Mutating a nanobody against UPF0235 protein EHM23_08260

The target is UPF0235 protein EHM23_08260 from an Acidobacteriota bacterium: MIDEIKITTQGEYSCLQVHLQPRASRNEISGVVEQGLKIRLTAPPVDDRANRQLVDFLAETLDLPRRDVVLLHGQKSRSKTVGFKSIDRDELARRLHNILYN

The starting nanobody, numbered sequentially like the target, is: EVQLVESGGGLVQPGGSLRLSCTTSTSNYRILLMGWYRQAPGKQRELVASIIDGGRPDYADSMKGRFTISRDNARNTVFLEMNNLTTEDTAVYYCNALIEISDDGFSIYWGQGTQVTVSS

A model of the two together, with the target as the first chain:
């Protein structure tokens, strides 16, 4: 069964949910859960370092400027909403597809 | 339920050509991307080529110049023309599609694969 990922538009942002697994051996997108991305990070889960690490990782992985990746909600939570400027839902979905399956 | 149906595989001699096709079983969903992956015995699956609904192709570096991907949106069909084939192109070729299946929801679908064998 192939899980569905939900990507919405909120103003200038394309948005998706992220569910963190902290204290991992490396940063990676490990799958889809609850219509969002399951992301492993090396940092501890609940401070500004984890949030910065997440934004940096997503910007690098999706080939976007760091300024275009914004943590919109969940600064103190493992469940987060990330917004992406200058990329629409369709292109974000296509890039995620490439990352997950190539 | 969405199904992808591949055809066009088979046995071919080195230097030969094949044309693969893949048709999506439903016309009611928006198909953002269709593409071809391959997996040779003992190797990991790899991208061959993909094409978005607007027609822009993307090729793995090793396939550029020999393979051509194209898409017939009216028939929800993607094609892979493979030319100048070598034994290293022997693999199962899988169709893949990224489809918007609900409001804001996107999913990936795979075909069952078609065998391409390049042998003297």
């Amino acid at each position: 069964m192939i899980d569905e990922i939900k990507i919405t538009t909120q103003g200038e942002y394309s948005c998706l949910q992220v569910h963190l697994q902290p204290r991992a051996s490396r940063n990676e997108i490990s799958g889809v859960v609850e219509q969002g991305l399951k992301i492993r990070l090396t940092a501890p889960p609940v401070d500004d370092r984890a949030n910065r690490q997440l934004v940096d990782f997503l910007a690098e992985t999706l080939d976007l400027p760091r300024r275009d990746v914004v943590l919109l909600h969940g600064q103190k939570s493992r469940s987060k909403t990330v917004g992406f400027k200058s990329i629409d839902r369709d292109e974000l979905a296509r890039r995620l597809h490439n990352i997950l399956y190539n | 339920e969405v199904q992808l149906v591949e055809s066009g595989g088979g046995l071919v001699q080195p230097g030969g050509s094949l044309r693969l096709s893949c048709t999506t079983s439903t016309s009611n969903y928006r198909i953002l991307l269709m593409g071809w992956y391959r997996q040779a015995p003992g190797k990991q699956r790899e991208l061959v080529a993909s094409i978005i609904d607007g027609g822009r192709p993307d090729y793995a570096d090793s396939m550029k110049g020999r393979f051509t991907i194209s898409r017939d949106n009216a028939r929800n069909t993607v094609f892979l023309e493979m030319n100048n084939l070598t034994t290293e192109d022997t693999a199962v070729y899988y169709c893949n599609a990224l489809i918007e299946i609900s409001d804001d929801g996107f999913s990936i679908y795979w075909g069952q694969g078609t065998q391409v064998t390049v042998s003297s």

All structures and binding changes here are computed predictions, not experimental observations.

The first round makes L33R in the binder's CDR1, where leucine packs on the target's helical R94. The mutant is predicted to bind much more loosely, so the starting design remains the baseline. Arginine hydrogen-bonds to target H97 and N98 but stops packing on R94, perhaps because the two positive charges repel.

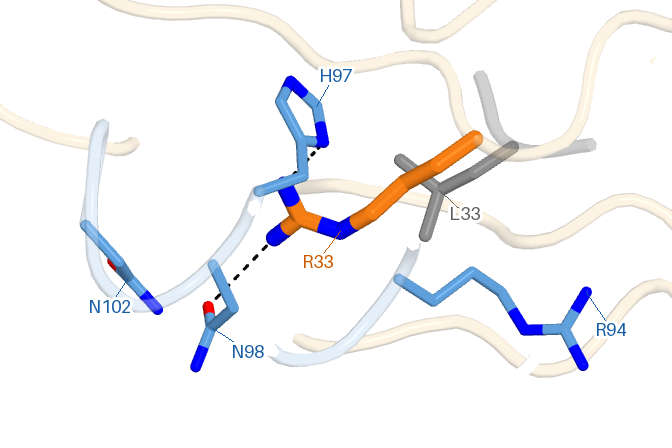
L33R near target R94, H97 and N98, with the old side chain gray, the new one orange and target residues blue. These views use one predicted model apiece and draw its polar contacts as dashes; the discussion ignores those that don't recur across predictions.

Next is F106I in CDR3. The phenylalanine pairs its backbone with target strand residue I5 and packs on I7, R89 and A93. Carrying F106I, the binder is expected to bind less readily, and the mutation is dropped. The backbone bond shifts to I7, displacing that of binder D104, which suggests the ring helps keep the loop in register.

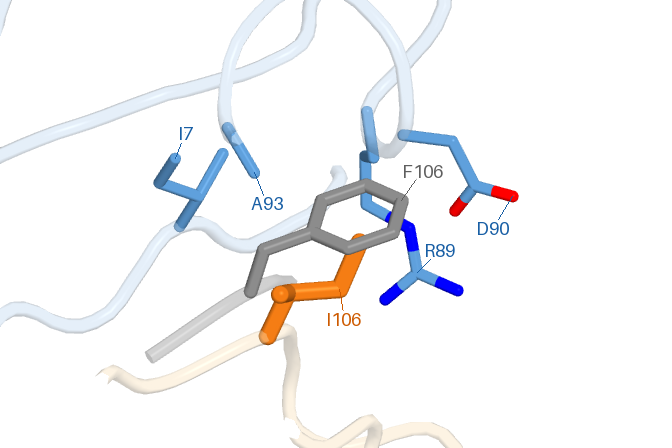
F106I near target I7, R89, D90 and A93, with the old binder overlaid on the new pose.

I108L alters a CDR3 residue resting on target H97 and Y101. For this variant, predicted binding is far worse, and the baseline stands. Leucine keeps both contacts, but binder Y37 and W110 lose Y101, and binder N96 loses its hydrogen bond to H97. Isoleucine's exact shape seems to support its neighbors.

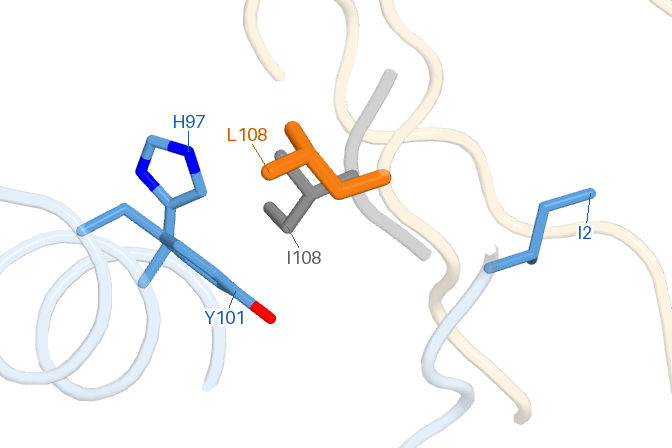
I108L near target I2, H97 and Y101.

In CDR2, I52T replaces a side chain that packs on target R94. Our model suggests that recognition is essentially unaffected, so I52 stays. Threonine still packs there, and binder R56 gains a salt bridge to target E91. A smaller branched residue is apparently enough.

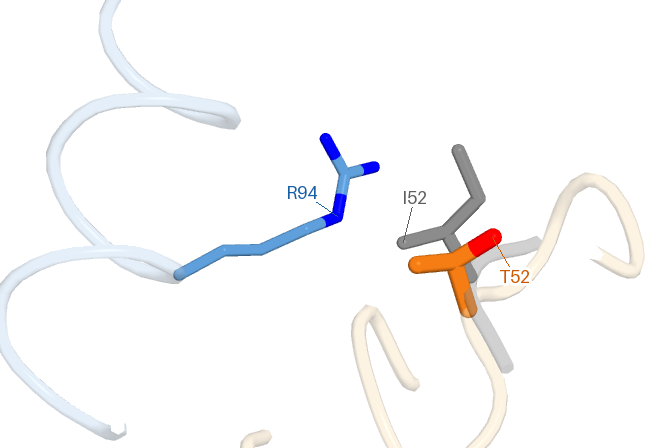
I52T beside target R94.

I108R returns to the isoleucine on target H97 and Y101. It probably leaves the binder holding far less tightly, by prediction, and is discarded. The pose changes, with arginine hydrogen-bonding to the backbone of target L71 and L72 and packing on Q75. A long, charged chain likely suits the original aromatic patch poorly.

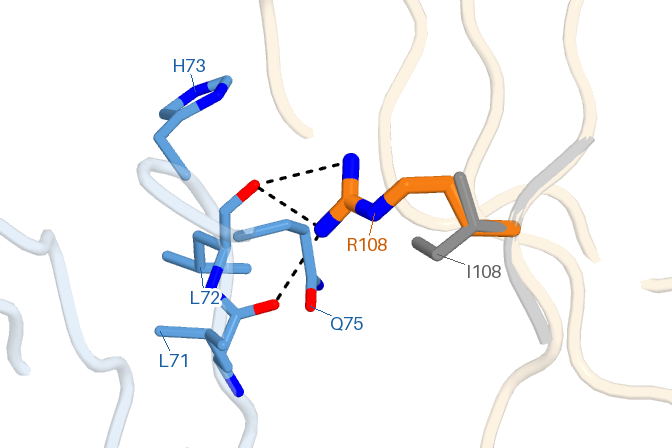
I108R near target L71, L72 and Q75, with the old binder overlaid on the new pose.

D104E lengthens a CDR3 aspartate that pairs its backbone with target I7, packs on I7 and T8, and forms a salt bridge with R89. The mutant is predicted to bind much like the baseline and is not adopted. Glutamate keeps the backbone bond and packs on K6 and T8. The salt bridge disappears, so it may be dispensable.

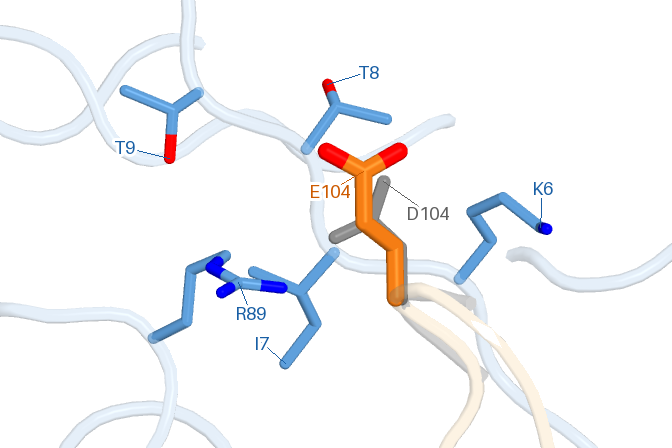
D104E near target K6, I7, T8 and R89.

S102T changes a CDR3 serine that hydrogen-bonds to target E4. With it, the binder is expected to bind as before, and serine stays. Threonine makes the same bond, and its extra methyl seems to add nothing.

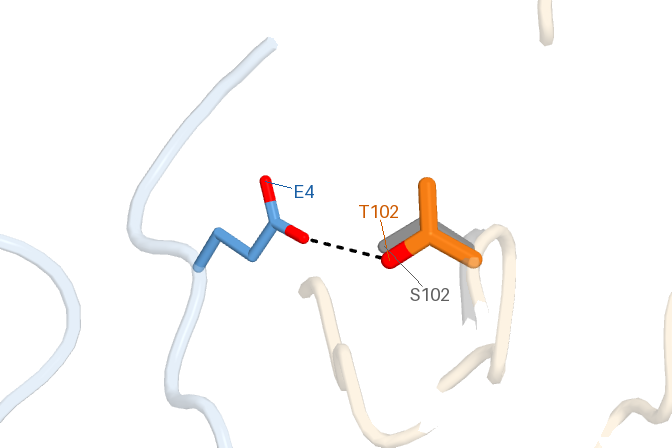
S102T beside target E4.

The next round combines R30N, F106M and Y109L. Binder R30 forms a salt bridge with target D90 while sitting near the like-charged R89, F106 lies on I7, R89 and A93, and Y109 grazes I2. For this variant, the modelled interface binds worse, and all three are dropped. L109 packs on I2, but N30 only brushes D90, M106 loses I7, and binder D104 loses its salt bridge. These losses may outweigh the gains, though no single mutation can be blamed.

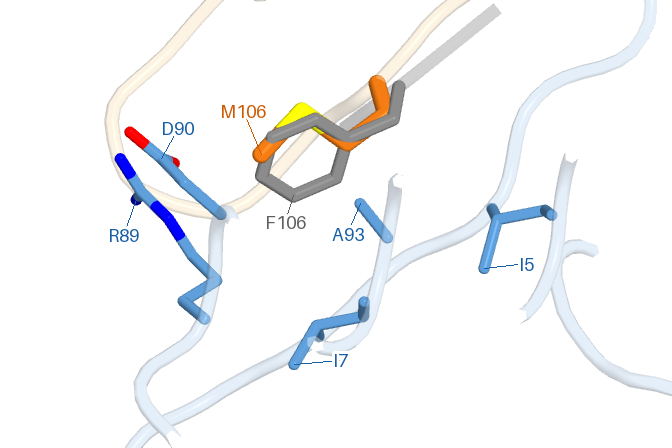
F106M near target I5, I7, R89 and A93.

I108Y puts a ring where isoleucine meets target H97 and Y101. Our model suggests that this hinders recognition, so I108 remains. Tyrosine keeps both contacts, adds L100 and hydrogen-bonds to the backbone of A93 and H97, while binder L47 loses target N102. The contacts do not readily explain the decline.

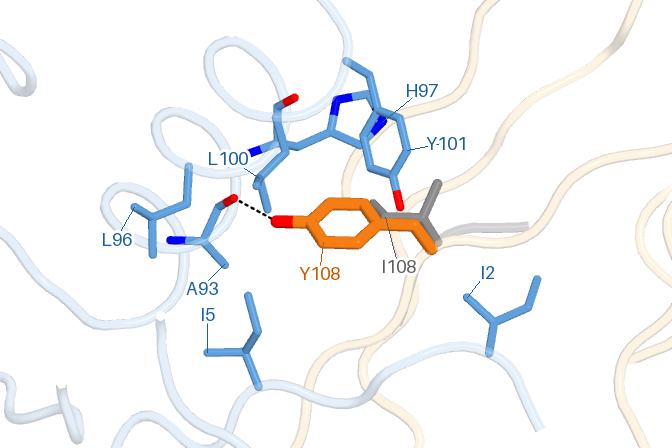
I108Y near target A93, H97, L100 and Y101.

I99L changes a CDR3 residue with no lasting target contact. The prediction is that it leaves binding about as tight, and the baseline is unchanged. Leucine makes no steady contact either, which probably explains the indifference.

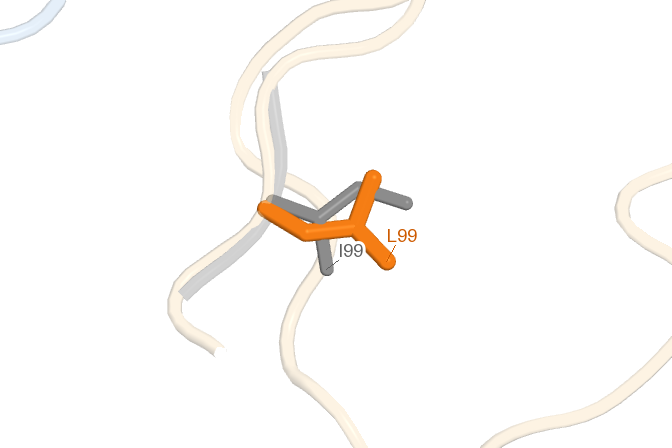
I99L, with no target residue close enough to draw.

L32G, L98T and S107R come together. Binder L32 packs on target D90, L98 sits against the helix at A93, R94 and H97, and S107 skims I2, D3 and E4. The mutant is predicted to bind far more loosely and is set aside. No reliable pose emerges. Losing two leucines plausibly strips away nonpolar packing, but the three effects cannot be separated.

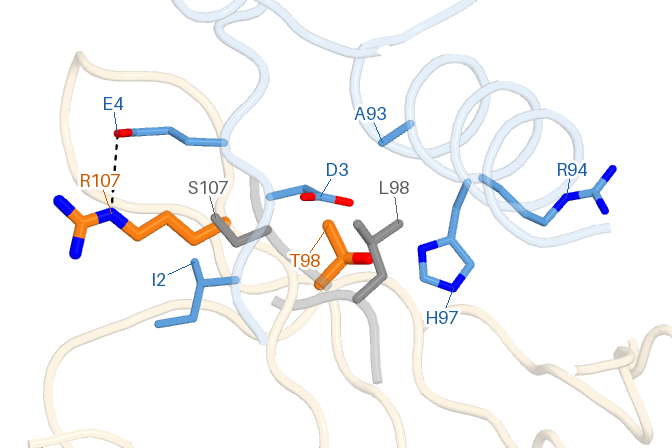
S107R and L98T near target I2, D3, E4, A93, R94 and H97.

L33H revisits the leucine on target R94. With histidine, the binder is expected to bind less readily, so the baseline holds. The ring hardly reaches R94 or H97, and binder Y37 loses target Y101. Together with L33R, this suggests a preference for nonpolar packing here.

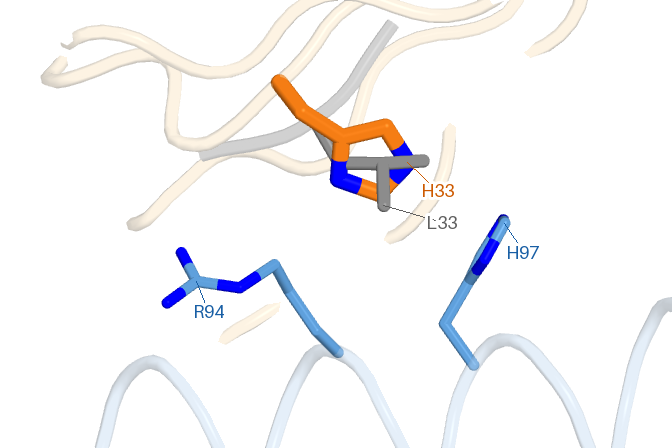
L33H near target R94 and H97.

D104Y replaces the aspartate that contacts target I7, T8 and R89. For this variant, computed binding is worse, and it is rejected. Tyrosine keeps the backbone bond and packs on T8 and R89, while binder L47 loses target N102. Since glutamate gave up the salt bridge without cost, bulk is the likelier problem.

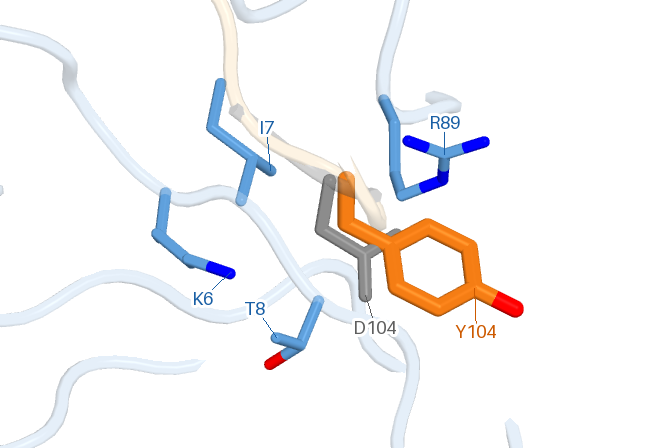
D104Y near target K6, I7, T8 and R89.

Another round combines L33I, D58R and D104T. Binder L33 packs on target R94, D58 in CDR2 has no steady contact, and D104 meets I7, T8 and R89. Our model suggests that the set enhances recognition, and it becomes the baseline. I33 reaches both R94 and H97, R58 grazes N98 and N102, and T104 packs on K6 and T8 while keeping its bond to I7. The backbones of binder D103 and I108 gain bonds to target R89 and D3. Broader helix packing and threonine's liking for strands may both help, but neither is tested alone.

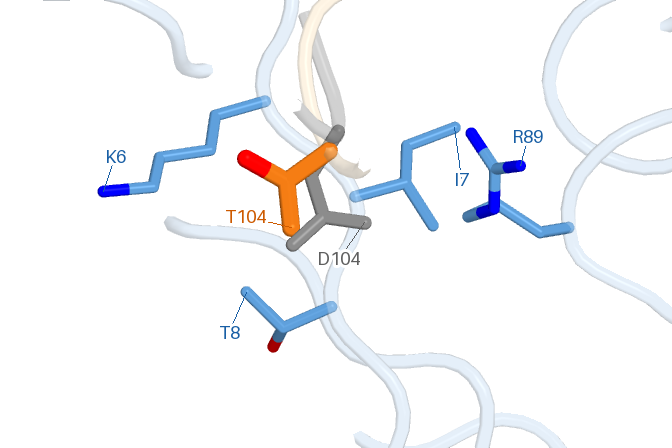
D104T near target K6, I7, T8 and R89.

L98H changes the CDR3 leucine that now packs on target A93 and H97. It is predicted to leave the binder holding far less tightly and is not kept. No dependable pose is found, so one can only infer that a polar ring fits this helix face badly.

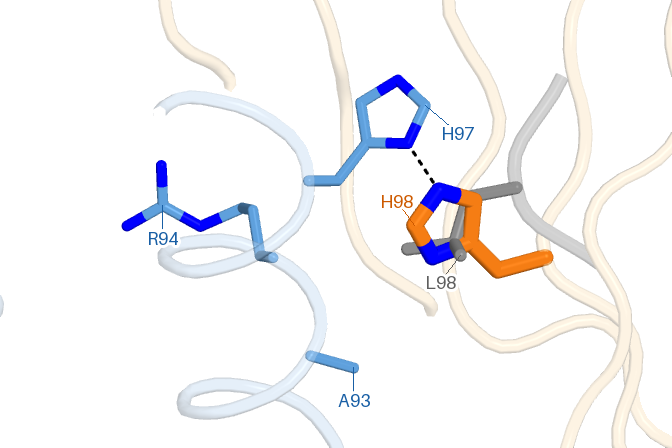
L98H near target A93, R94 and H97.

F106Y adds a hydroxyl to the ring lying on target I7, R89 and A93. The mutant is predicted to bind more tightly and becomes the baseline. Tyrosine preserves that packing and the backbone bond to I5, and adds hydrogen bonds to R89 and D90. Binder R58 also bonds to target N98, although contacts with N102 are lost. The ring probably holds the loop while its hydroxyl satisfies the charged neighbors.

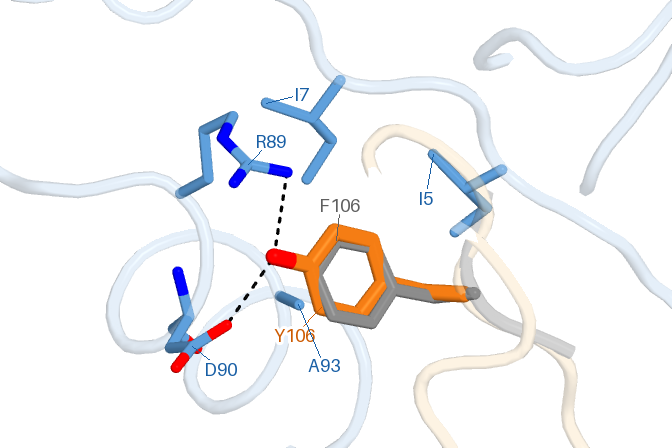
F106Y near target I5, I7, R89, D90 and A93.

R30Y, D53G and Y106W are tried together. Binder R30 and D53 form salt bridges with target D90 and R94, respectively, and Y106 bonds to R89 and D90. With these mutations, the binder is expected to bind far less readily, and none is retained. The pose becomes uncertain. Removing both charges and the hydroxyl could explain this, as could tryptophan's bulk.

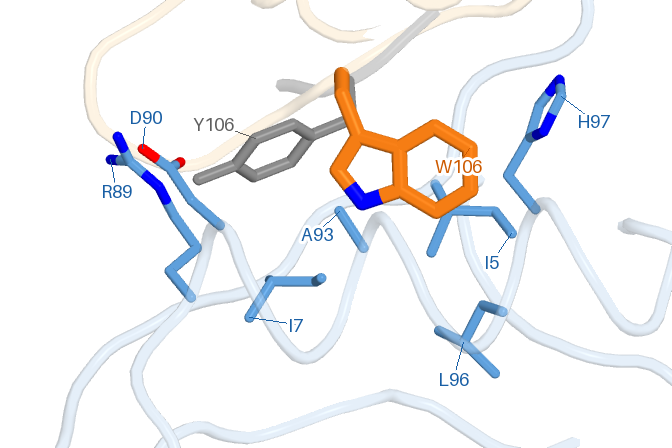
Y106W near target I5, I7, R89, D90 and A93.

G105I gives a side chain to a CDR3 glycine that only skims target E4 and I5. For this variant, the modelled interface binds better, and the mutation is carried forward. Isoleucine packs on E4 and K6, and binder S107 gains a hydrogen bond to E4, while binder I101 loses its contact there. A branched residue likely both covers the strand and steadies the loop.

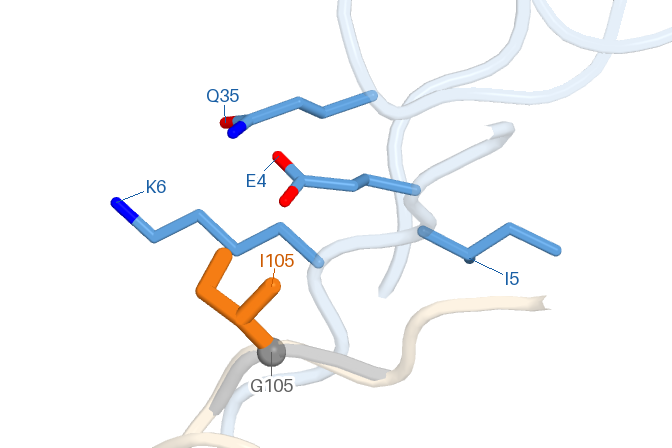
G105I near target E4, I5 and K6.

The best design carries L33I, D58R, D104T, G105I and F106Y, and is predicted, with a confident interface, to bind far better than the start: EVQLVESGGGLVQPGGSLRLSCTTSTSNYRILIMGWYRQAPGKQRELVASIIDGGRPRYADSMKGRFTISRDNARNTVFLEMNNLTTEDTAVYYCNALIEISDTIYSIYWGQGTQVTVSS

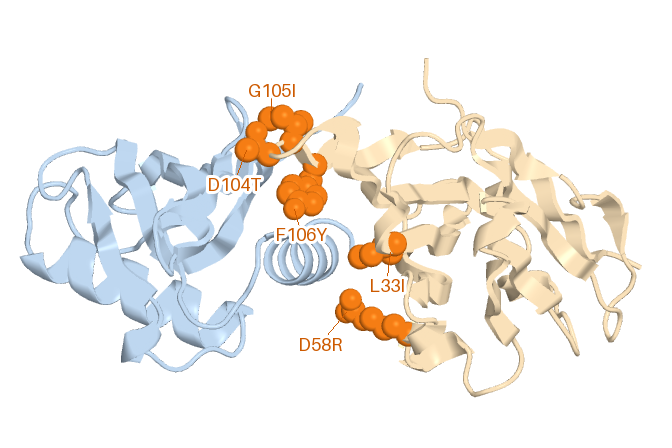
The final complex, with the target pale blue, the binder pale orange and the mutated side chains as orange spheres.

The predictions favor a binder that grips the target's N-terminal strand and the neighboring helix together. Along the strand, binder positions 104, 106 and 108 pair their backbones with target I7, I5 and D3. The favored side chains are a modest one such as threonine at 104, isoleucine at 105, tyrosine at 106 to reach R89 and D90, and isoleucine at 108 against H97 and Y101.

On the helix, the predictions favor aliphatic residues at binder 33 and 98 over target R94 and H97, with framework Y37 and W110 on target Y101. Binder R30, D53 and E100 supply opposite charges for target D90, R94 and R89, though their individual worth is untested. Positions 52, 99 and 102 tolerate the modest changes tried. They argue against arginine or histidine at 33, histidine at 98, tyrosine at 104, isoleucine at 106 and every replacement tried at 108, even one that adds hydrogen bonds.